A phenylalanine on a helix, flanked by a tryptophan and a tyrosine, marks the site studied here on an SCP domain-containing protein from an Oscillospiraceae bacterium. The binder is a 63-residue minibinder. All structures and all effects on binding described below are computed rather than measured.

Target sequence: MVKGWDTNNDGTYYFDQVYGTMAKGIVTIDGNLYLFDVDTGVMQASITTSEEAMADRVIELVNQERTSRGLQPLVKDDRLMVAAAARAKELSQRYSHTRPNGSECFTILWHLGIDYGYAGENIAMGQRTPEIVMNDWMNSSGHRANILNENYDCIGVGYTMVDGHPYWVQLFTGDFDL

Starting binder sequence: MVLTKVSEKRYEDDDGTVTITIRYYRLDDGSFVAITTEEEIRNGIRLLSSSYRPVSLEEALAA

In silico complex, binder last:
Amino acid sequence: MVKGWDTNNDGTYYFDQVYGTMAKGIVTIDGNLYLFDVDTGVMQASITTSEEAMADRVIELVNQERTSRGLQPLVKDDRLMVAAAARAKELSQRYSHTRPNGSECFTILWHLGIDYGYAGENIAMGQRTPEIVMNDWMNSSGHRANILNENYDCIGVGYTMVDGHPYWVQLFTGDFDL
Amino acid sequence: MVLTKVSEKRYEDDDGTVTITIRYYRLDDGSFVAITTEEEIRNGIRLLSSSYRPVSLEEALAA
């Protein structure tokens, strides 16, 4: 019976400590958020507590900007959080809205089963704090337009540090406008 | 999901600091979307944004 973390040629898995049940979907383990494939149980994304703290501060700042202007706050969505975390790590390979596999950035939403009528992505690299990256985004017309978009309902944010270089992602979704 | 590109517009400001590209696509169900990308270079920092929105046939073909 396997319990805890297990890595083989097919990927990384987690088996609960009581019955050895394979983790699937979005699971918190020792404070960290993970995505395991719902069919195979292979780990597809992870967010450490410190990465999530940086991301959560960005969400807080986004919602301060929105509510100060009379807009509804965006709702943090765990699937968007894991999607944005994966995108942040991809940025270290290719700093672009084009993913390393050549596909468009919004394809990550389909892979995770996220439905949307509207979507947006803001990316940045090099800023050391949530406050610095939010200031830069709010002073850029295209990025500010995403943050203040009335068609969005949900947000996820990714942050990672790769070889001393920080990468930031905001992902937004909204249902079809009425 | 397959996006079939229909048309594209591109705008640059006078000094090339901001580039905006709007790409229009037809979806398999016959509807249209626009994907707008913006790159801004400011103080040596590259900031990139993208948005995906439904659009009318008229907008998609007017480009």

In the starting model, the binder's fourth strand runs along a target strand, with binder Leu48, Ser50 and Tyr52 forming backbone hydrogen bonds to target Ile123, Glu121 and Ala119, respectively. The phenylalanine, target Phe106, lies against binder Ile35, Ser50 and Tyr52. Glu38, Glu40 and Arg42, on the binder's third strand, hydrogen-bond to the target segment from Asn139 to Gly142. Each mutant is made from the best design so far, the incumbent, and replaces it only by ranking higher. Mutations always refer to the binder.

The double mutant R46P, P54A is expected to be a weaker binder than the starting design. Proline at 46 retains the arginine's backbone hydrogen bond and side-chain contact with target Tyr95. At the other end of the fourth strand, Pro54 rests against target Tyr118 and Phe176, whereas alanine only grazes Gly117. Proline rings fit well against aromatic faces, so this loss is a plausible cause, although the two mutations are not separated.

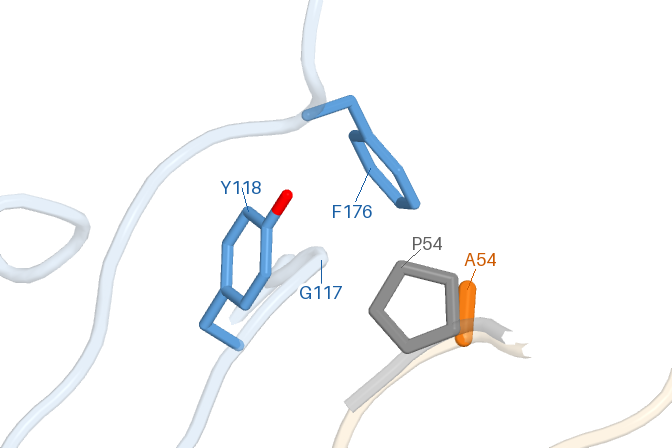
P54A is shown near target Gly117, Tyr118 and Phe176, with the old side chain in gray, the new one in orange and target residues in blue. Here and below, any dashes link polar atoms that lie close in one sampled model; the discussion ignores those that don't recur across predictions.

Y52W is expected to enhance affinity and becomes the incumbent. Tryptophan keeps the tyrosine's contacts with target Phe106, Tyr116 and Ala119, including the backbone pairing, and also reaches Trp110. The larger indole ring probably covers more of this aromatic patch, burying additional nonpolar surface without disturbing the strand.

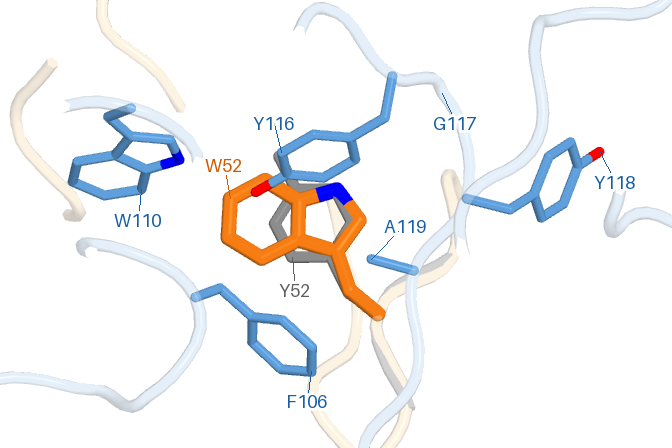
Y52W is shown with target Phe106, Trp110, Tyr116 and Ala119.

Combining I35V with L48A is expected to hurt. Both mutations shorten a hydrophobic side chain. Valine at 35 scarcely reaches target Glu104 and Phe106, which isoleucine contacts. Alanine at 48 preserves the backbone hydrogen bonds to target His97, Ile123 and His143 but loses the leucine's contact with Tyr95. A new hydrogen bond from binder Tyr25 to target Glu104 does not appear to compensate, and either truncation could account for the result.

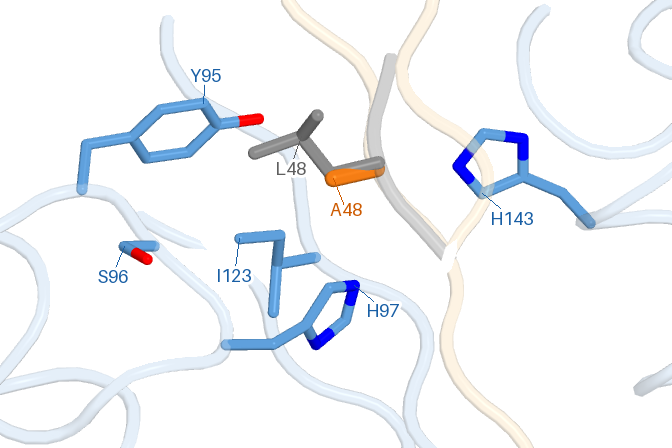
L48A is shown with target Tyr95, His97, Ile123 and His143.

The mutant carrying Y25F and S50A ranks higher, and both mutations pass into the incumbent. Each removes a hydroxyl group. Residue 25 is in only marginal contact with target Glu104 before and after. Ala50 keeps the serine's backbone hydrogen bonds to target His97, Glu121 and Asn146 and still sits against His97 and Phe106, where a methyl group may be easier to bury than a hydroxyl. Binder Arg23 also gains a salt bridge to target Glu104. The improvement cannot be assigned to either mutation alone.

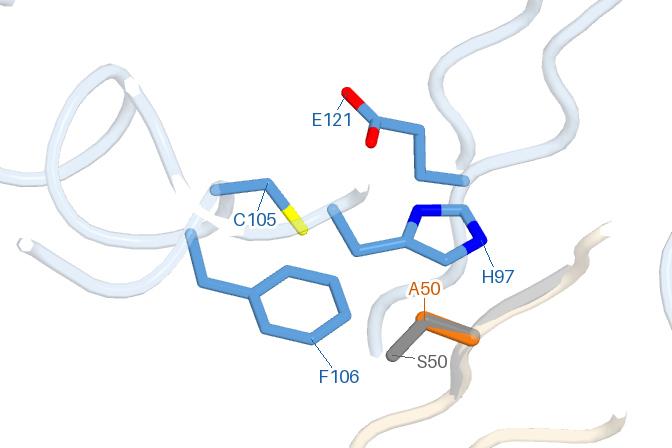
S50A is shown with target His97, Cys105, Phe106 and Glu121.

M1W together with I35K is expected to reduce affinity sharply. Tryptophan at the binder's N terminus contacts target Trp110, as methionine does. Lys35 forms a salt bridge with target Glu104 but gives up the isoleucine's contact with Phe106. Meanwhile, binder Arg23 loses its own bridge to Glu104, and binder Leu3 loses contact with target Trp110. The mutant thus seems to trade one ion pair for another while shedding nonpolar contact.

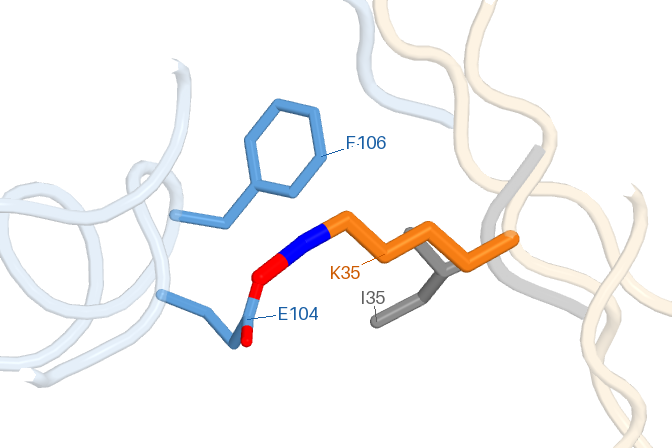
I35K is shown beside target Glu104 and Phe106.

R46Y ranks about level with the incumbent and is not retained. Arg46 only brushes target Tyr95 in the incumbent, whereas the tyrosine lies against Tyr95 and Met125 and makes a backbone hydrogen bond to Tyr95. The contacts do not explain why this larger footprint brings no predicted benefit.

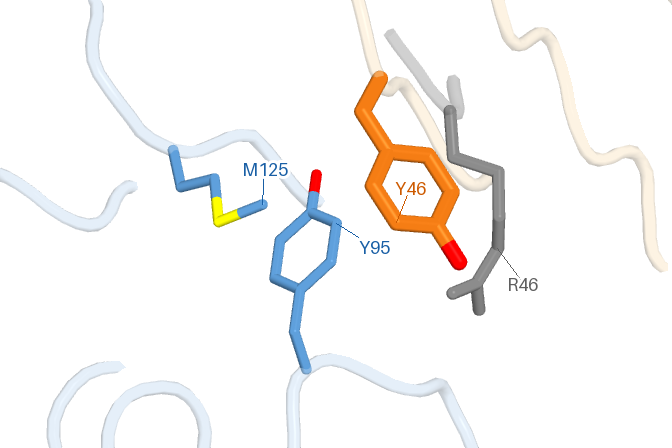
R46Y is shown with target Tyr95 and Met125.

With S49K and W52M, the design is expected to be a much weaker binder. Met52 maintains contact with target Phe106, Tyr116 and Ala119 but does not reach Trp110. Lys49 keeps the serine's contacts and adds others with target His143 and Asn146, yet binder Glu38 loses its hydrogen bonds to Ser141 and Gly142. The long lysine may crowd that part of the interface, so both positions could contribute.

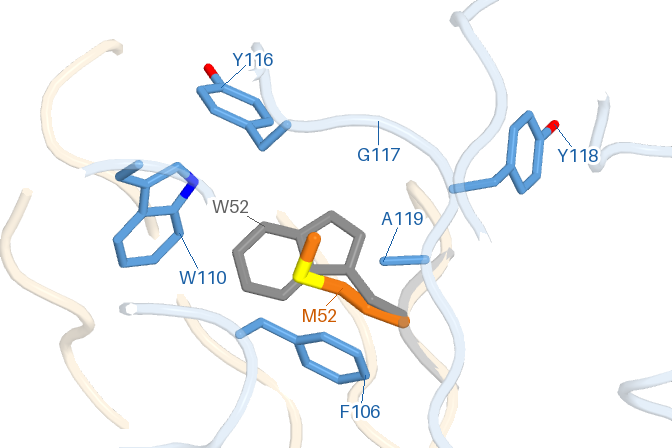
W52M is shown with target Phe106, Trp110, Tyr116 and Ala119.

The single mutation W52E ranks lower than the incumbent. Glutamate preserves the backbone pairing with target Ala119, still touches Phe106 and Tyr116, and gains a hydrogen bond to Tyr116. It loses the side-chain contacts with Trp110 and Ala119. The new hydrogen bond is probably poor payment for removing the indole and placing a carboxylate among aromatic rings.

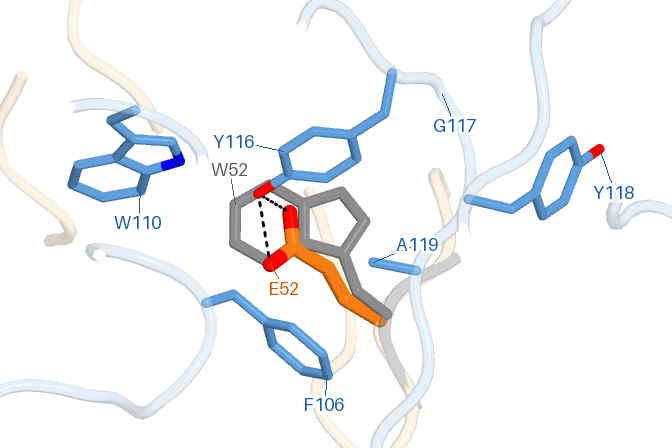
W52E is shown with target Phe106, Trp110, Tyr116 and Ala119.

W52R is expected to hurt severely. Arginine also hydrogen-bonds to target Tyr116 and loses the side-chain contacts with Trp110 and Ala119. Here the changes spread further: binder Leu3 parts from target Trp110, and binder Arg23 and Ile35 both lose their interactions with Glu104. These secondary losses may explain the size of the penalty. Neither charge appears to suit the patch as well as tryptophan does.

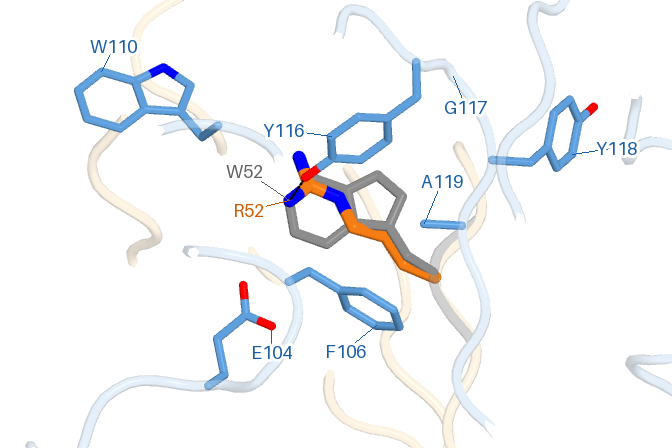
W52R is shown with target Glu104, Phe106, Trp110 and Tyr116.

A large reduction in affinity is expected from P54S. Serine leaves target Tyr118 and Phe176 and makes only slight contact with Gly117, as alanine does at this position. Because this mutation is made alone, it shows that the predictions depend on Pro54. The likely reason is the fit of its ring against the target aromatics, perhaps aided by the stiffness proline gives the backbone.

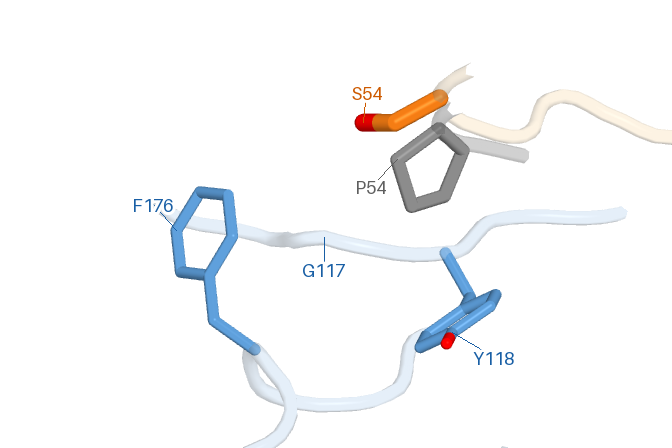
P54S is shown near target Gly117, Tyr118 and Phe176.

R23D is expected to give a weaker binder. Arg23, on the binder's second strand, forms a salt bridge with target Glu104, while aspartate makes no lasting contact with the target. The mutation removes an ion pair and brings a negative charge near an acidic residue, which suggests that a basic side chain is useful here.

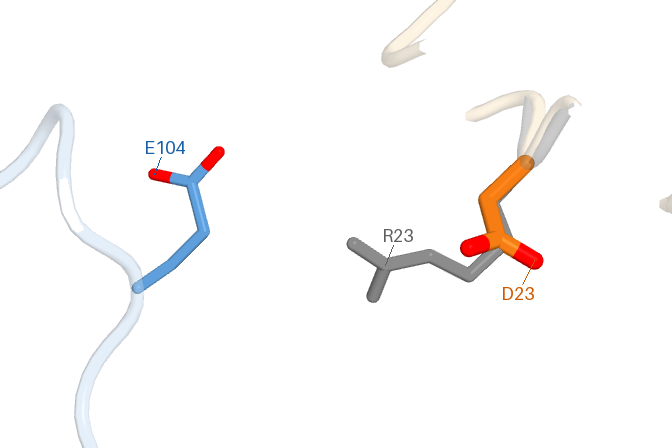
R23D is shown with target Glu104.

The pair T37N and L47Y is expected to help, and this mutant takes over as the incumbent. Residue 37 has only a glancing contact with target His97 as either threonine or asparagine. Leu47 lies at the edge of contact with target Ser140 and His143, whereas Tyr47 rests against both and against Asp136. A flat ring with a polar tip plausibly suits this polar surface. Binder Leu48 loses some contact with target His97. The contacts point to Tyr47 as the source of the gain, but it is not tested alone.

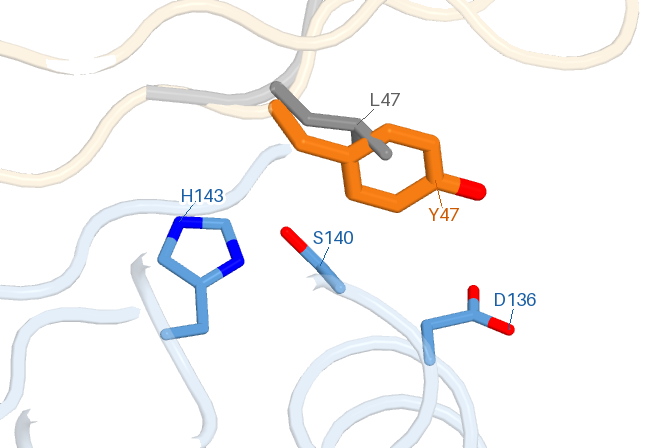
L47Y is shown with target Asp136, Ser140 and His143.

The reversion N37T, combined with A50I, ranks far lower. Thr37 makes no persistent target contact. Ile50 keeps the alanine's backbone hydrogen bonds and adds side-chain contacts with target Cys105 and Glu121, but binder Ile35 loses its hold on Glu104 and Phe106. The branched side chain may be too bulky for this space, gaining contacts at the expense of a neighbor.

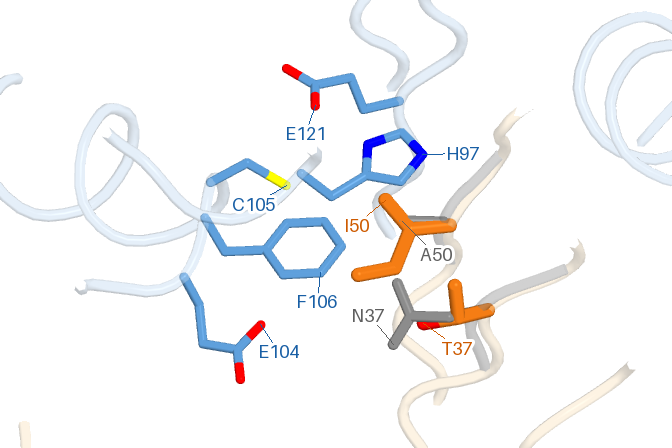
A50I and N37T are shown with target His97, Glu104, Cys105, Phe106 and Glu121.

Introducing N37D and W52Y is expected to reduce affinity. Asp37, like asparagine, hardly meets target His97. Tyr52 contacts target Phe106, Tyr116, Gly117 and Ala119 but falls short of Trp110. This agrees with the earlier direct comparison of tyrosine and tryptophan, though the added charge at 37 may also matter.

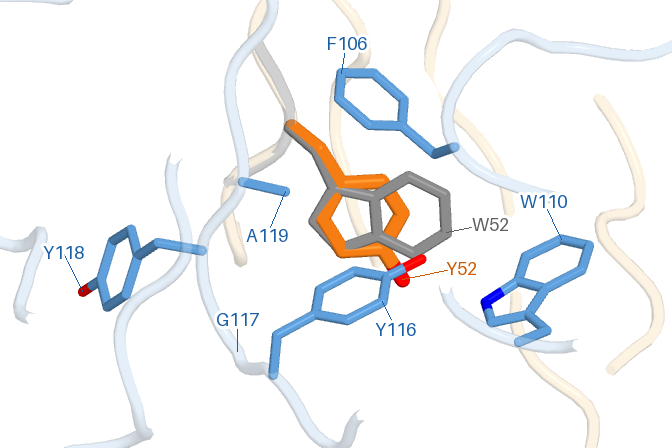
W52Y is shown with target Phe106, Trp110, Tyr116, Gly117 and Ala119.

E38S with A50H is expected to be a far weaker binder. Ser38 lacks the glutamate's hydrogen bonds to target Ser141 and the Gly142 backbone. His50 reaches target Cys105 and hydrogen-bonds to Glu104, but loses the backbone hydrogen bond to His97. Binder Arg23 and Ile35 also disengage from target Glu104, and binder Leu3 from Trp110. As with isoleucine, a larger residue at 50 coincides with losses nearby, which suggests crowding, although the shortened residue 38 may share the blame.

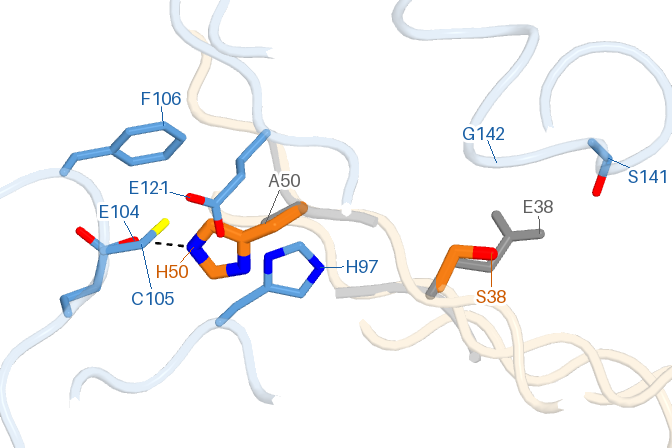
A50H and E38S are shown with target His97, Glu104, Phe106, Ser141 and Gly142.

On its own, E40Y ranks far below the incumbent. Glu40 hydrogen-bonds to target Ser140, while tyrosine merely lies against it. A carboxylate is a good partner for a serine hydroxyl, and the penalty may reflect the lost bond, the lost charge or the bulk of the ring.

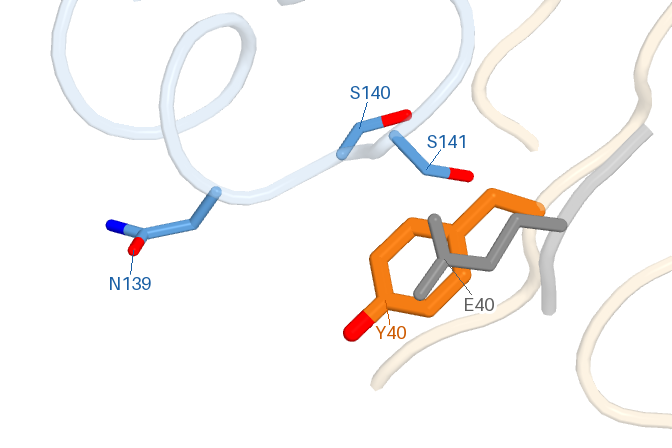
E40Y is shown with target Asn139, Ser140 and Ser141.

Together, I35K and E40Q are expected to hurt considerably. Gln40 preserves the hydrogen bond to target Ser140 and adds one to the Ser141 backbone. Lys35 touches target Glu104, here without a salt bridge, and loses Phe106. The Arg23 bridge to target Glu104 and the Leu3 contact with target Trp110 vanish, as in the other I35K mutant. That repetition implicates the lysine, but a cost of neutralizing Glu40 is not excluded.

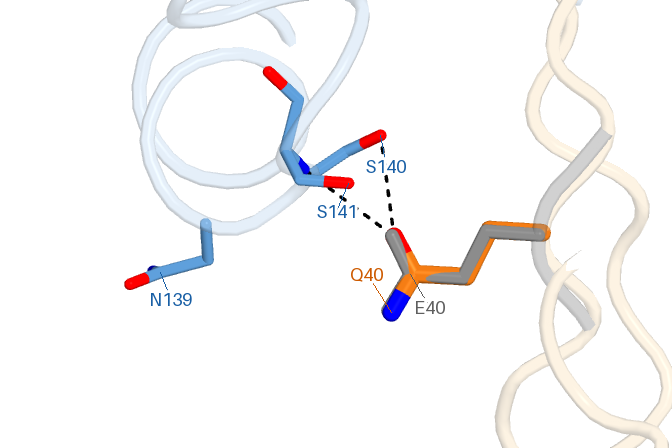
E40Q is shown with target Asn139, Ser140 and Ser141.

E38M is expected to leave affinity essentially unchanged, and the incumbent stands. Methionine gives up the glutamate's hydrogen bonds to target Ser141 and Gly142 but lies against both residues. Those bonds therefore seem dispensable, at least when a side chain of similar length covers the same surface.

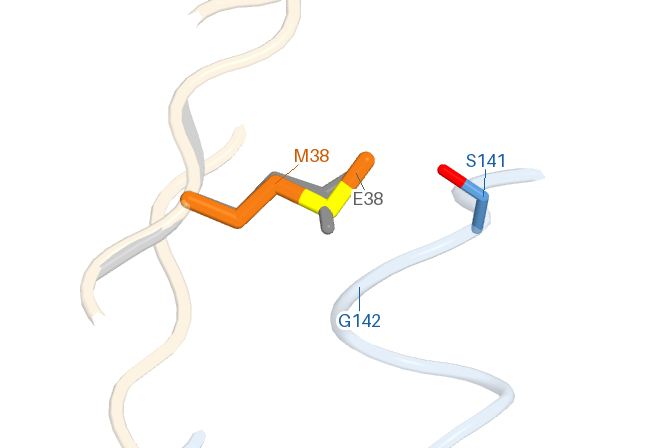
E38M is shown with target Ser141 and Gly142.

The best design overall carries Y25F, T37N, L47Y, S50A and Y52W. It ranks far higher than the starting design, and its interface is predicted with confidence.

Final binder sequence: MVLTKVSEKRYEDDDGTVTITIRYFRLDDGSFVAITNEEEIRNGIRYLSASWRPVSLEEALAA

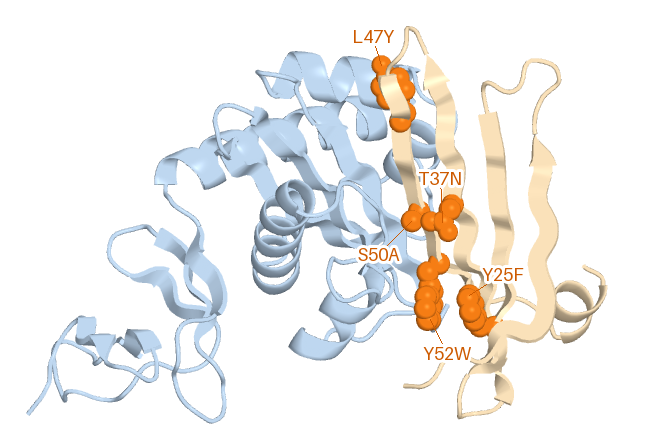
The final complex is shown with the target in pale blue, the binder in pale orange and the side chains that differ from the start as orange spheres.

For this target, the predictions favor a binder strand that pairs through residues 48, 50 and 52 with target Ile123, Glu121 and Ala119. The best-supported side chains, each isolated by single mutations, are tryptophan at 52 against target Phe106, Trp110 and Tyr116; proline at 54 against Tyr118 and Phe176; arginine at 23 opposite Glu104; and glutamate at 40 beside Ser140. Double mutants suggest, less firmly, alanine at 50, tyrosine at 47, small serine at 49, and full-length aliphatic residues at 35 and 48. Positions 38 and 46 tolerate methionine and tyrosine, respectively, without predicted gain.

The predictions disfavor a charged or smaller residue at 52, a small replacement for Pro54, aspartate at 23 and tyrosine at 40, and probably also bulk at 50 and lysine at 35. New hydrogen bonds or salt bridges are not expected to help when they come at the cost of nonpolar contact around target Phe106 and Trp110.